Interviewer: The target is head decoration protein D from an unclassified Caudoviricetes phage, possibly just one domain of it: MPLLVKQSLRSSEPKALTFVDLDGSTDSFPYSAAQRAFLILQNSSGSPVTITLLGDEATAVNRQGITSIDVSAGKSVTVPANGSQVVDLINAGAYLTDANGMPDITGATSVISAALVTA

The starting design is an 87-residue minibinder: SRRKGKEILKFLEENRKDMNPPSFSFLVQIIKILFLGEDPDGGFAAPPVVDPEEEAKQILINLVNAMRPQLGLSDKRIEAFKKLIAQ

The two are predicted to dock like this:
């Protein structure tokens, strides 16, 4: 079960990004609203793949008079065929509330690899 | 910042043939997010920090350094890219 590891972009330790193949069952990553982070996804297949990001406590509803968004269904992310997708996690926080700070990635197969990057 | 983002994207497009396709694809998306204010998934963008352009430049430079072996570009082209970003 891949648990993604935070990879810091601090200039003092430049290192190649490590991408980990997802297994599609219980992939997860550490998330904190206090830290700017990006989830980078790569798709090695010839078909687009849609994955879902969801924290197990994502039931909080934002009622600020904006368009209603169903956070309990998770954030859908489509990764283009033979391409990449980036999720700026600061923009997804309502979907990522999780009791252990470890929201899930569902819908992936091993054609999707991921890197979790903190700035 | 939008002018800078378009300038950086033009450099990437001019070097696309030498780049690994997944690396090209996600750098384009990062640049759109950081410099053009785009959110391809329609999320809730946070307000910029005190100097959003300088922060965006530093984030992108750090990412390019971290990705160096995965880009497909020569070291010479990578240094030229970082100089363009920093201008």
């Amino acid at each position: 079960m891949p648990l993604l590891v935070k990879q810091s972009l601090r200039s003092s330790e430049p290192k190649a990004l490590t991408f980990v193949d997802l297994d599609g069952s219980t992939d997860s990553f550490p998330y904190s609203a206090a830290q700017r982070a990006f989830l980078i996804l790569q798709n090695s297949s010839g078909s687009p793949v849609t994955i879902t990001l969801l924290g197990d406590e994502a039931t909080a509803v934002n009622r600020q008079g904006i368009t209603s968004i169903d956070v309990s269904a998770g954030k859908s992310v489509t990764v283009p065929a033979n391409g990449s997708q980036v999720v700026d996690l600061i923009n997804a926080g309502a979907y990522l509330t999780d009791a252990n700070g470890m929201p899930d990635i569902t819908g992936a197969t091993s054609v999707i690899s991921a890197a979790l990057v903190t700035a | 910042s939008r002018r800078k983002g378009k300038e950086i994207l033009k450099f990437l497009e001019e070097n696309r043939k030498d780049m690994n396709p997944p690396s090209f694809s996600f750098l384009v998306q990062i640049i759109k997010i950081l410099f053009l204010g785009e959110d391809p998934d329609g999320g809730f963008a946070a307000p910029p920090v005190v100097d959003p352009e300088e922060e965006a430049k530093q984030i992108l430079i750090n990412l390019v350094n971290a990705m160096r072996p995965q880009l497909g570009l020569s070291d010479k082209r990578i240094e030229a890219f970082k100089k363009l970003i920093a201008q």

How does it sit on the target?

Designer: Its placement is uncertain. Every structure and binding outcome here is a computer prediction, with nothing measured. Each trial is compared with the parent sequence, meaning the best design so far.

Interviewer: Would I59F, in the binder's third helix, be worth keeping?

Designer: Yes, predicted binding improves greatly, and it enters the parent sequence. The binder now has a defined placement, with Phe59 against the target's Leu9, Phe38, Val117 and Ala119. In this background, the larger ring plausibly helps by covering that hydrophobic patch.

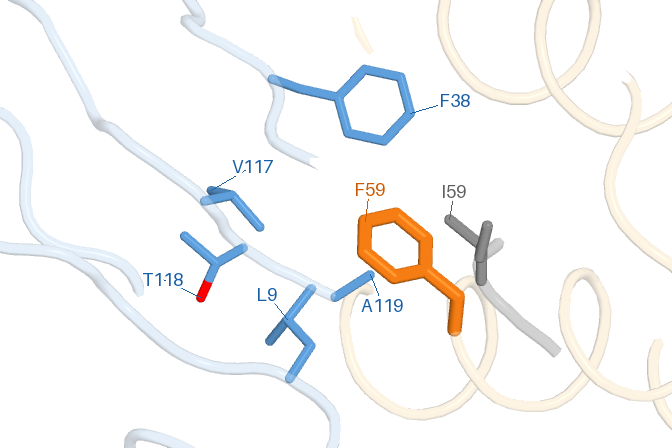
I59F beside target Leu9, Phe38, Val117 and Ala119, with the old side chain gray, the new one orange and target residues blue. Here and below, any dashes link polar atoms that lie close in one sampled model; a bond that most other predictions lack is treated as absent in the text.

Interviewer: Say we put I30T into the second helix. Gain, loss or no real change?

Designer: A large predicted loss. Ile30 rests on the target's Phe38 and Val86, whereas the threonine variant cannot be reliably placed. A smaller, polar side chain probably suits that greasy surface poorly.

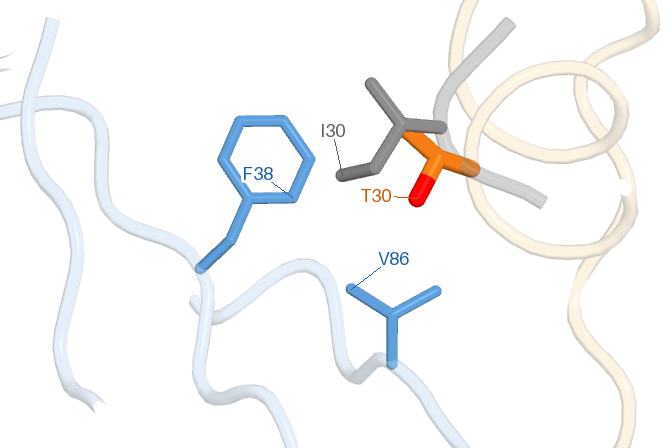
I30T beside target Phe38 and Val86.

Interviewer: True or false: L63I, in the third helix, binds about as well as the parent sequence?

Designer: False; it is predicted to bind far worse. Leu63 meets the target's Leu9, and with isoleucine the docking becomes uncertain. Both are hydrophobic and equal in size, so branching nearer the backbone may spoil the fit.

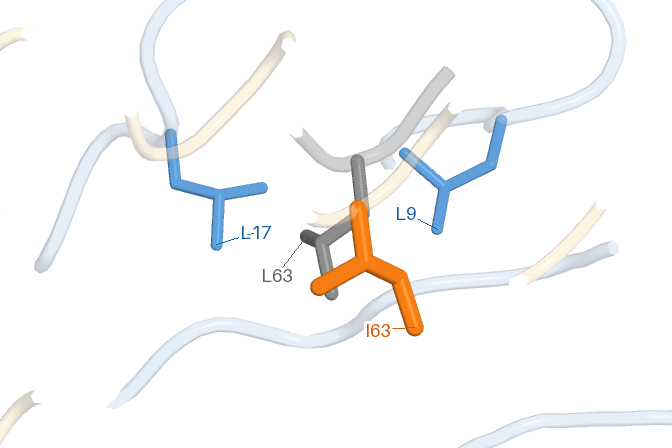
L63I beside target Leu9 and Leu17.

Interviewer: Is Q70R, further along that helix, likely to hurt?

Designer: No, predicted binding stays about level. Gln70 hydrogen-bonds to the backbone of target Leu17; arginine instead bonds to target Gln42 and leans on Phe19. Binder Phe26 also loses contact with target Leu17. The changes seem to cancel, and glutamine stays.

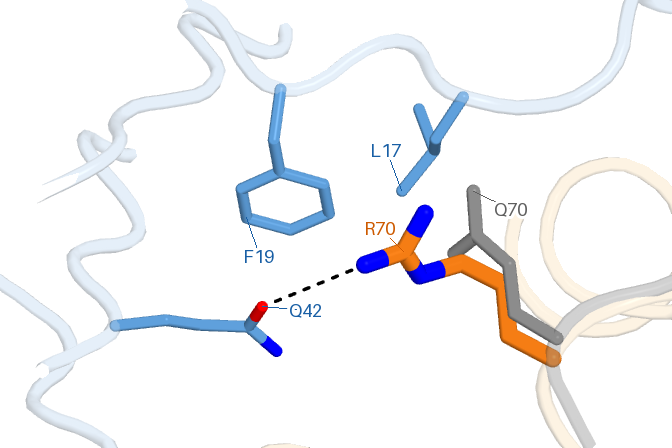
Q70R beside target Leu17, Phe19 and Gln42.

Interviewer: Would I33V, in the second helix, be worth adopting?

Designer: No, computed binding falls sharply. Ile33 touches the target's Phe38, Val86 and Asp88, while valine leaves no dependable binding arrangement. It is only one carbon smaller, which suggests that reach matters here.

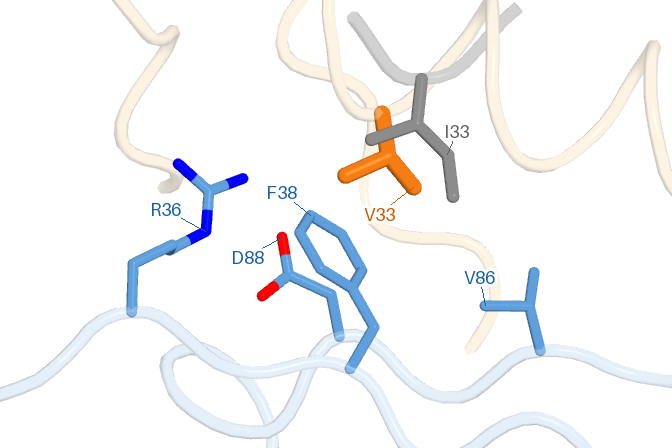
I33V beside target Phe38, Val86 and Asp88.

Interviewer: Suppose we combine I30L, F44N and L63A. Gain, loss or little change?

Designer: A large predicted loss, with no clear placement. In the parent sequence, Ile30 contacts target Phe38 and Val86, the loop residue Phe44 contacts target Ile69 and Tyr95, and Leu63 contacts target Leu9. The mutations reshape or shrink all these hydrophobic side chains together, so none can be blamed alone.

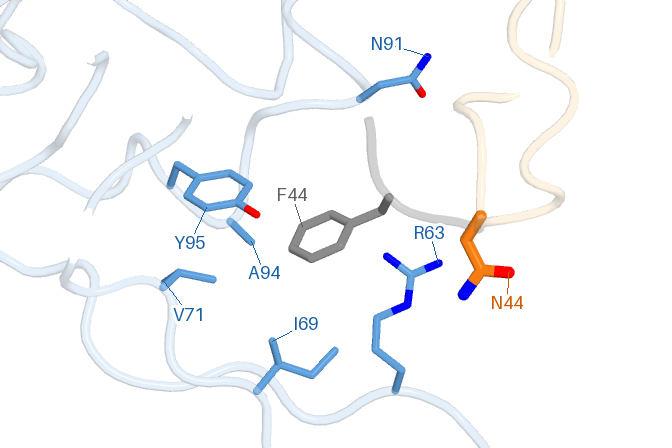
F44N, with the variant laid onto the earlier design's pose, beside target Ile69 and Tyr95.

Interviewer: True or false: P22F, in the second helix, leaves binding about equal?

Designer: False; predicted binding improves, and the mutation is carried forward. Proline offers a backbone hydrogen bond to target Ser84. Phenylalanine keeps it and also lies against the target's Gln42, Asn43, Asn82 and Gly83. That added coverage apparently outweighs a lost contact between binder Phe26 and target Leu17.

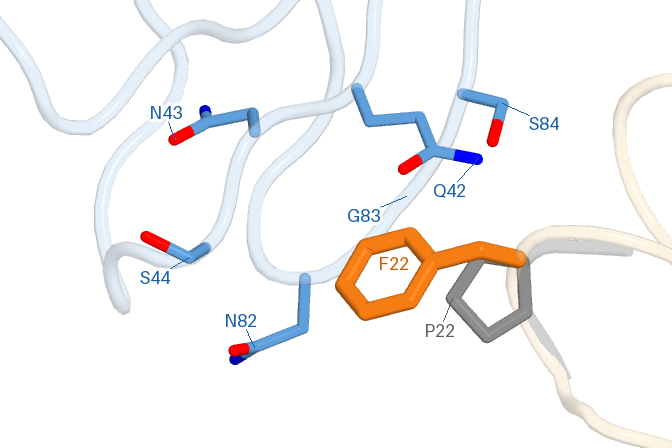
P22F beside target Gln42, Asn43, Asn82, Gly83 and Ser84.

Interviewer: Would D41N, in the binder's loop, harm the interaction?

Designer: No, it is expected to stay much the same, so the parent sequence stands. Asp41's salt bridge to target Lys75 gives way to a backbone hydrogen bond, and the neutral asparagine also bonds to target Gln85 and the Val86 backbone. Elsewhere, binder Asp39 and Phe44 gain contacts, but binder Gln29 loses its bond to target Gln85. It looks like an even trade.

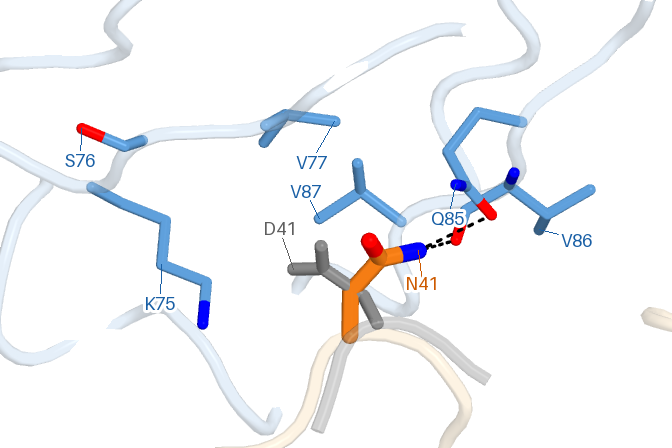
D41N beside target Lys75, Gln85 and Val86.

Interviewer: Is F44S, in the same loop, worth keeping?

Designer: Not especially; modelled binding barely changes, and it is left out. Phe44 rests on target Ile69, while serine only grazes target Asn91. Binder Val49 gains contact with target Arg36, which may compensate, or the ring may simply contribute little.

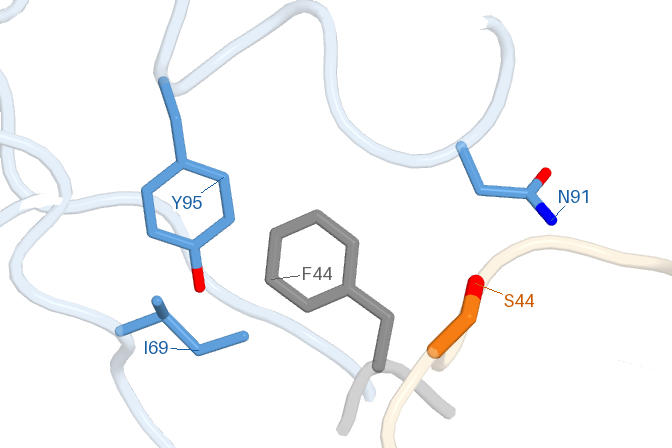
F44S beside target Ile69, Asn91 and Tyr95.

Interviewer: Say we introduce F22D. Gain, loss or neither?

Designer: A large predicted loss. The ring's broad contact dwindles to a brush with the target's Gln42, Asn82 and Ser84, and the backbone bond to Ser84 disappears. So does binder Gln29's bond to target Gln85. Aspartate is probably too short, and its charge may be costly to shield from water.

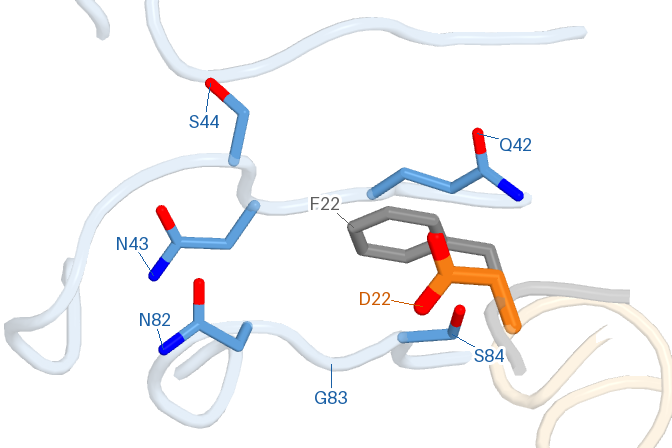
F22D beside target Gln42, Asn82 and Ser84.

Interviewer: True or false: F26I, in the second helix, roughly matches the parent sequence?

Designer: False; it is predicted to bind better and becomes the parent sequence. Phe26 contacts the target's Phe19, Ile40 and Ser84; isoleucine trades Phe19 for Gln42. Binder Val49 loses contact with target Ile90. The compact side chain may sit better against these strands, though the contacts alone don't explain the gain.

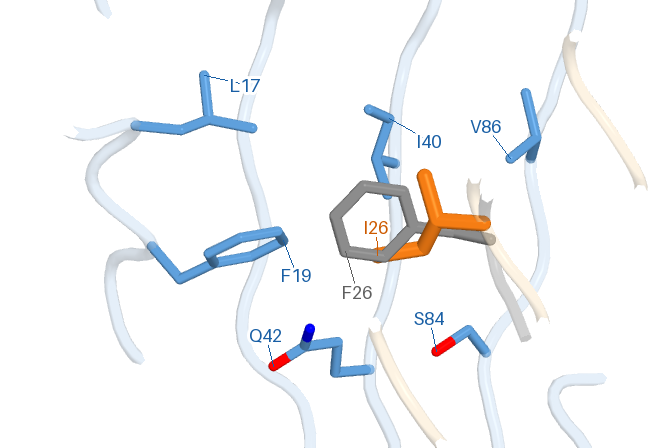
F26I beside target Phe19, Ile40, Gln42 and Ser84.

Interviewer: Is F22K likely to weaken binding?

Designer: No, the prediction is about the same, and Phe22 stays. Like the ring, lysine lies along the target's Gln42, Asn82 and Gly83 and keeps the backbone bond to Ser84. It also hydrogen-bonds to the backbone of target Asn43, while binder Ser25 gains a bond to target Ser84. Its long carbon chain seems to stand in for the ring.

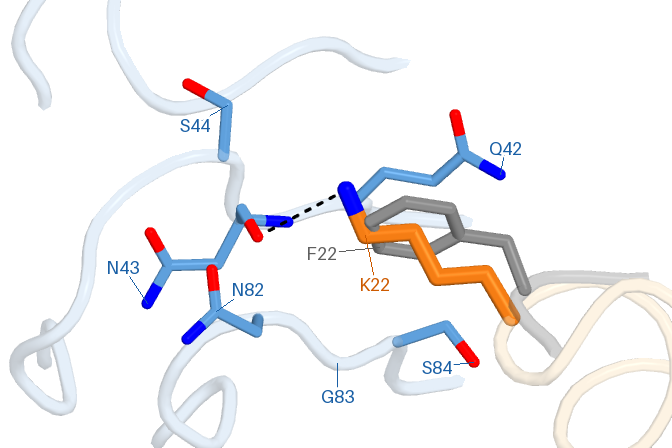
F22K beside target Gln42, Asn43, Asn82 and Gly83.

Interviewer: Would adopting L34Y, in the second helix, pay off?

Designer: No, predicted binding declines. Leu34 only skims the target's Arg36 and Phe38, whereas tyrosine presses against both. More contact doesn't explain a loss, but the bulky ring or its hydroxyl may be awkward to accommodate.

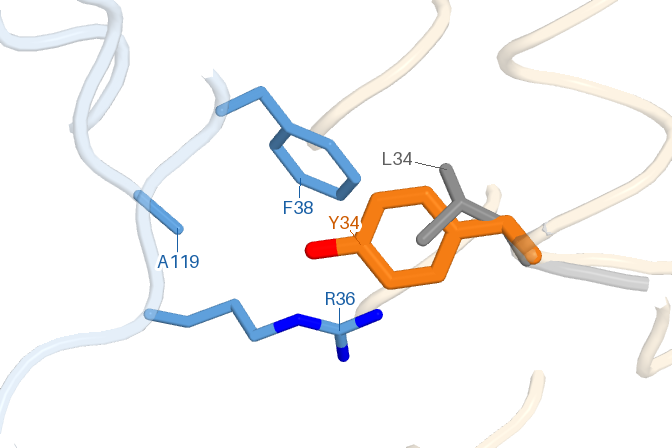
L34Y beside target Arg36 and Phe38.

Interviewer: Suppose the loop takes D41N, G42P and D51P together. Gain, loss or no real change?

Designer: A predicted gain, and all three join the parent sequence. Asn41 exchanges the salt bridge with target Lys75 for hydrogen bonds to target Gln85 and the Val86 backbone. Gly42 has no stable contact, but Pro42's backbone bonds to that lysine. Pro51 gives up a salt bridge to target Arg36, which now bonds to binder Val49's backbone.

Elsewhere, binder Leu34 settles against target Phe38, binder Gln29 loses its bond to target Gln85, and binder Asp39 sits near the like-charged target Asp88. D41N alone is neutral in an earlier background, so the prolines may help by stiffening the loop, but no single mutation can take the credit.

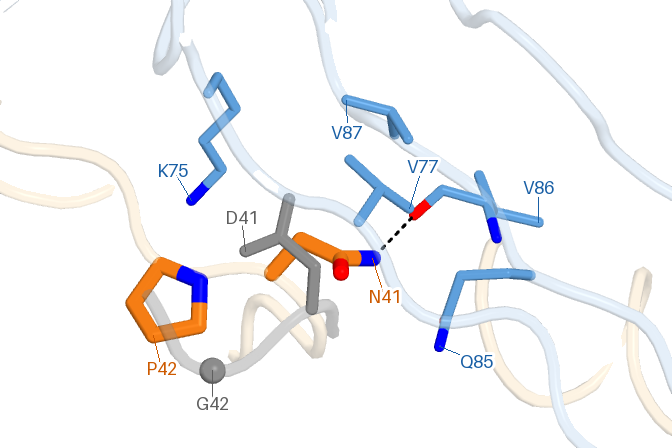
D41N and G42P beside target Lys75, Gln85 and Val86.

Interviewer: True or false: F59I, restoring the starting residue, binds about as well as the parent sequence?

Designer: True, as predicted, and Phe59 is retained. Of the target's Leu9, Phe38, Val117 and Ala119, isoleucine reaches only Ala119. Binder Leu34 loses target Phe38, while binder Ser25 gains a bond to target Ser84. The mutations adopted in between may make the binder less dependent on this ring.

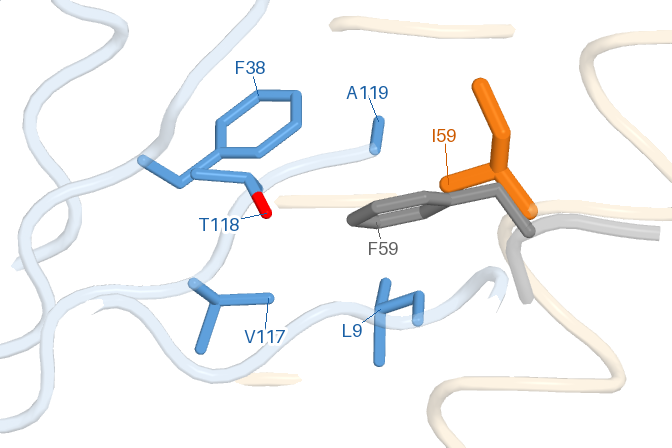
F59I beside target Leu9, Phe38, Val117 and Ala119.

Interviewer: Is A45L, in the loop, likely to do harm?

Designer: No, expected binding hardly moves, and alanine stays. Ala45 lightly brushes the target's Arg63 and Asn91, while leucine reaches target Ile69. As with F44S, hydrophobic contact there seems to matter little.

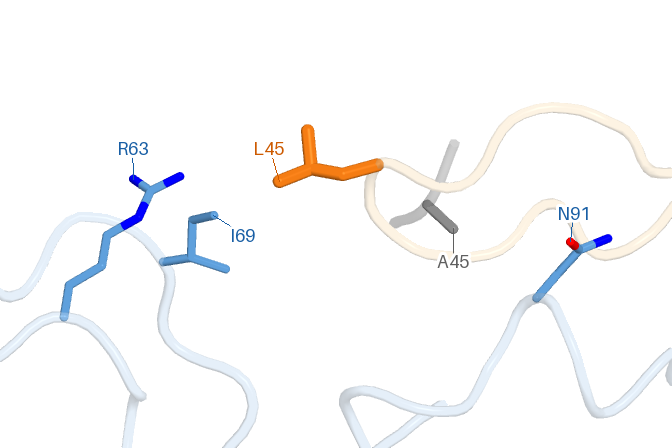
A45L beside target Arg63, Ile69 and Asn91.

Interviewer: Which design comes out best overall?

Designer: The one carrying P22F, F26I, D41N, G42P, D51P and I59F. It has a confidently modelled interface and is predicted to bind far better than the start. Its sequence is: SRRKGKEILKFLEENRKDMNPFSFSILVQIIKILFLGEDPNPGFAAPPVVPPEEEAKQFLINLVNAMRPQLGLSDKRIEAFKKLIAQ

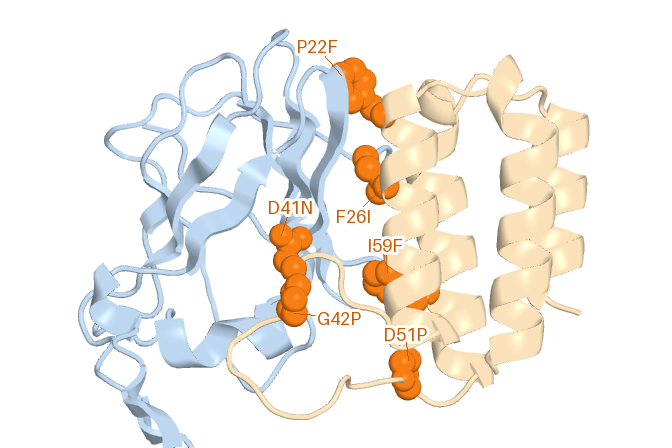
The whole final complex, with the target pale blue, the binder pale orange and side chains that differ from the start as orange spheres.

Interviewer: What does this target want from a binder?

Designer: The predictions favor closely fitted hydrophobic side chains on the binder's helices: Ile30 and Ile33 around target Phe38, Leu63 on target Leu9, and isoleucine over phenylalanine at position 26, against target Ile40. Binder position 22 suits a long side chain, phenylalanine or lysine, reaching target Gln42 and Asn82. Binder Phe59 helps greatly at the start but matters little in the final background.

Around that core, the binder's Gln29, Asn41, Asn62, Ala66 and Gln70 hydrogen-bond to the target's backbone. Its loop is favored with Asn41, Pro42 and Pro51 as a set, while positions 44, 45 and 70 tolerate the single changes tried. The predictions argue against aspartate at binder position 22, threonine at 30, valine at 33, tyrosine at 34 and isoleucine at 63. In the core, even a conservative swap can be costly.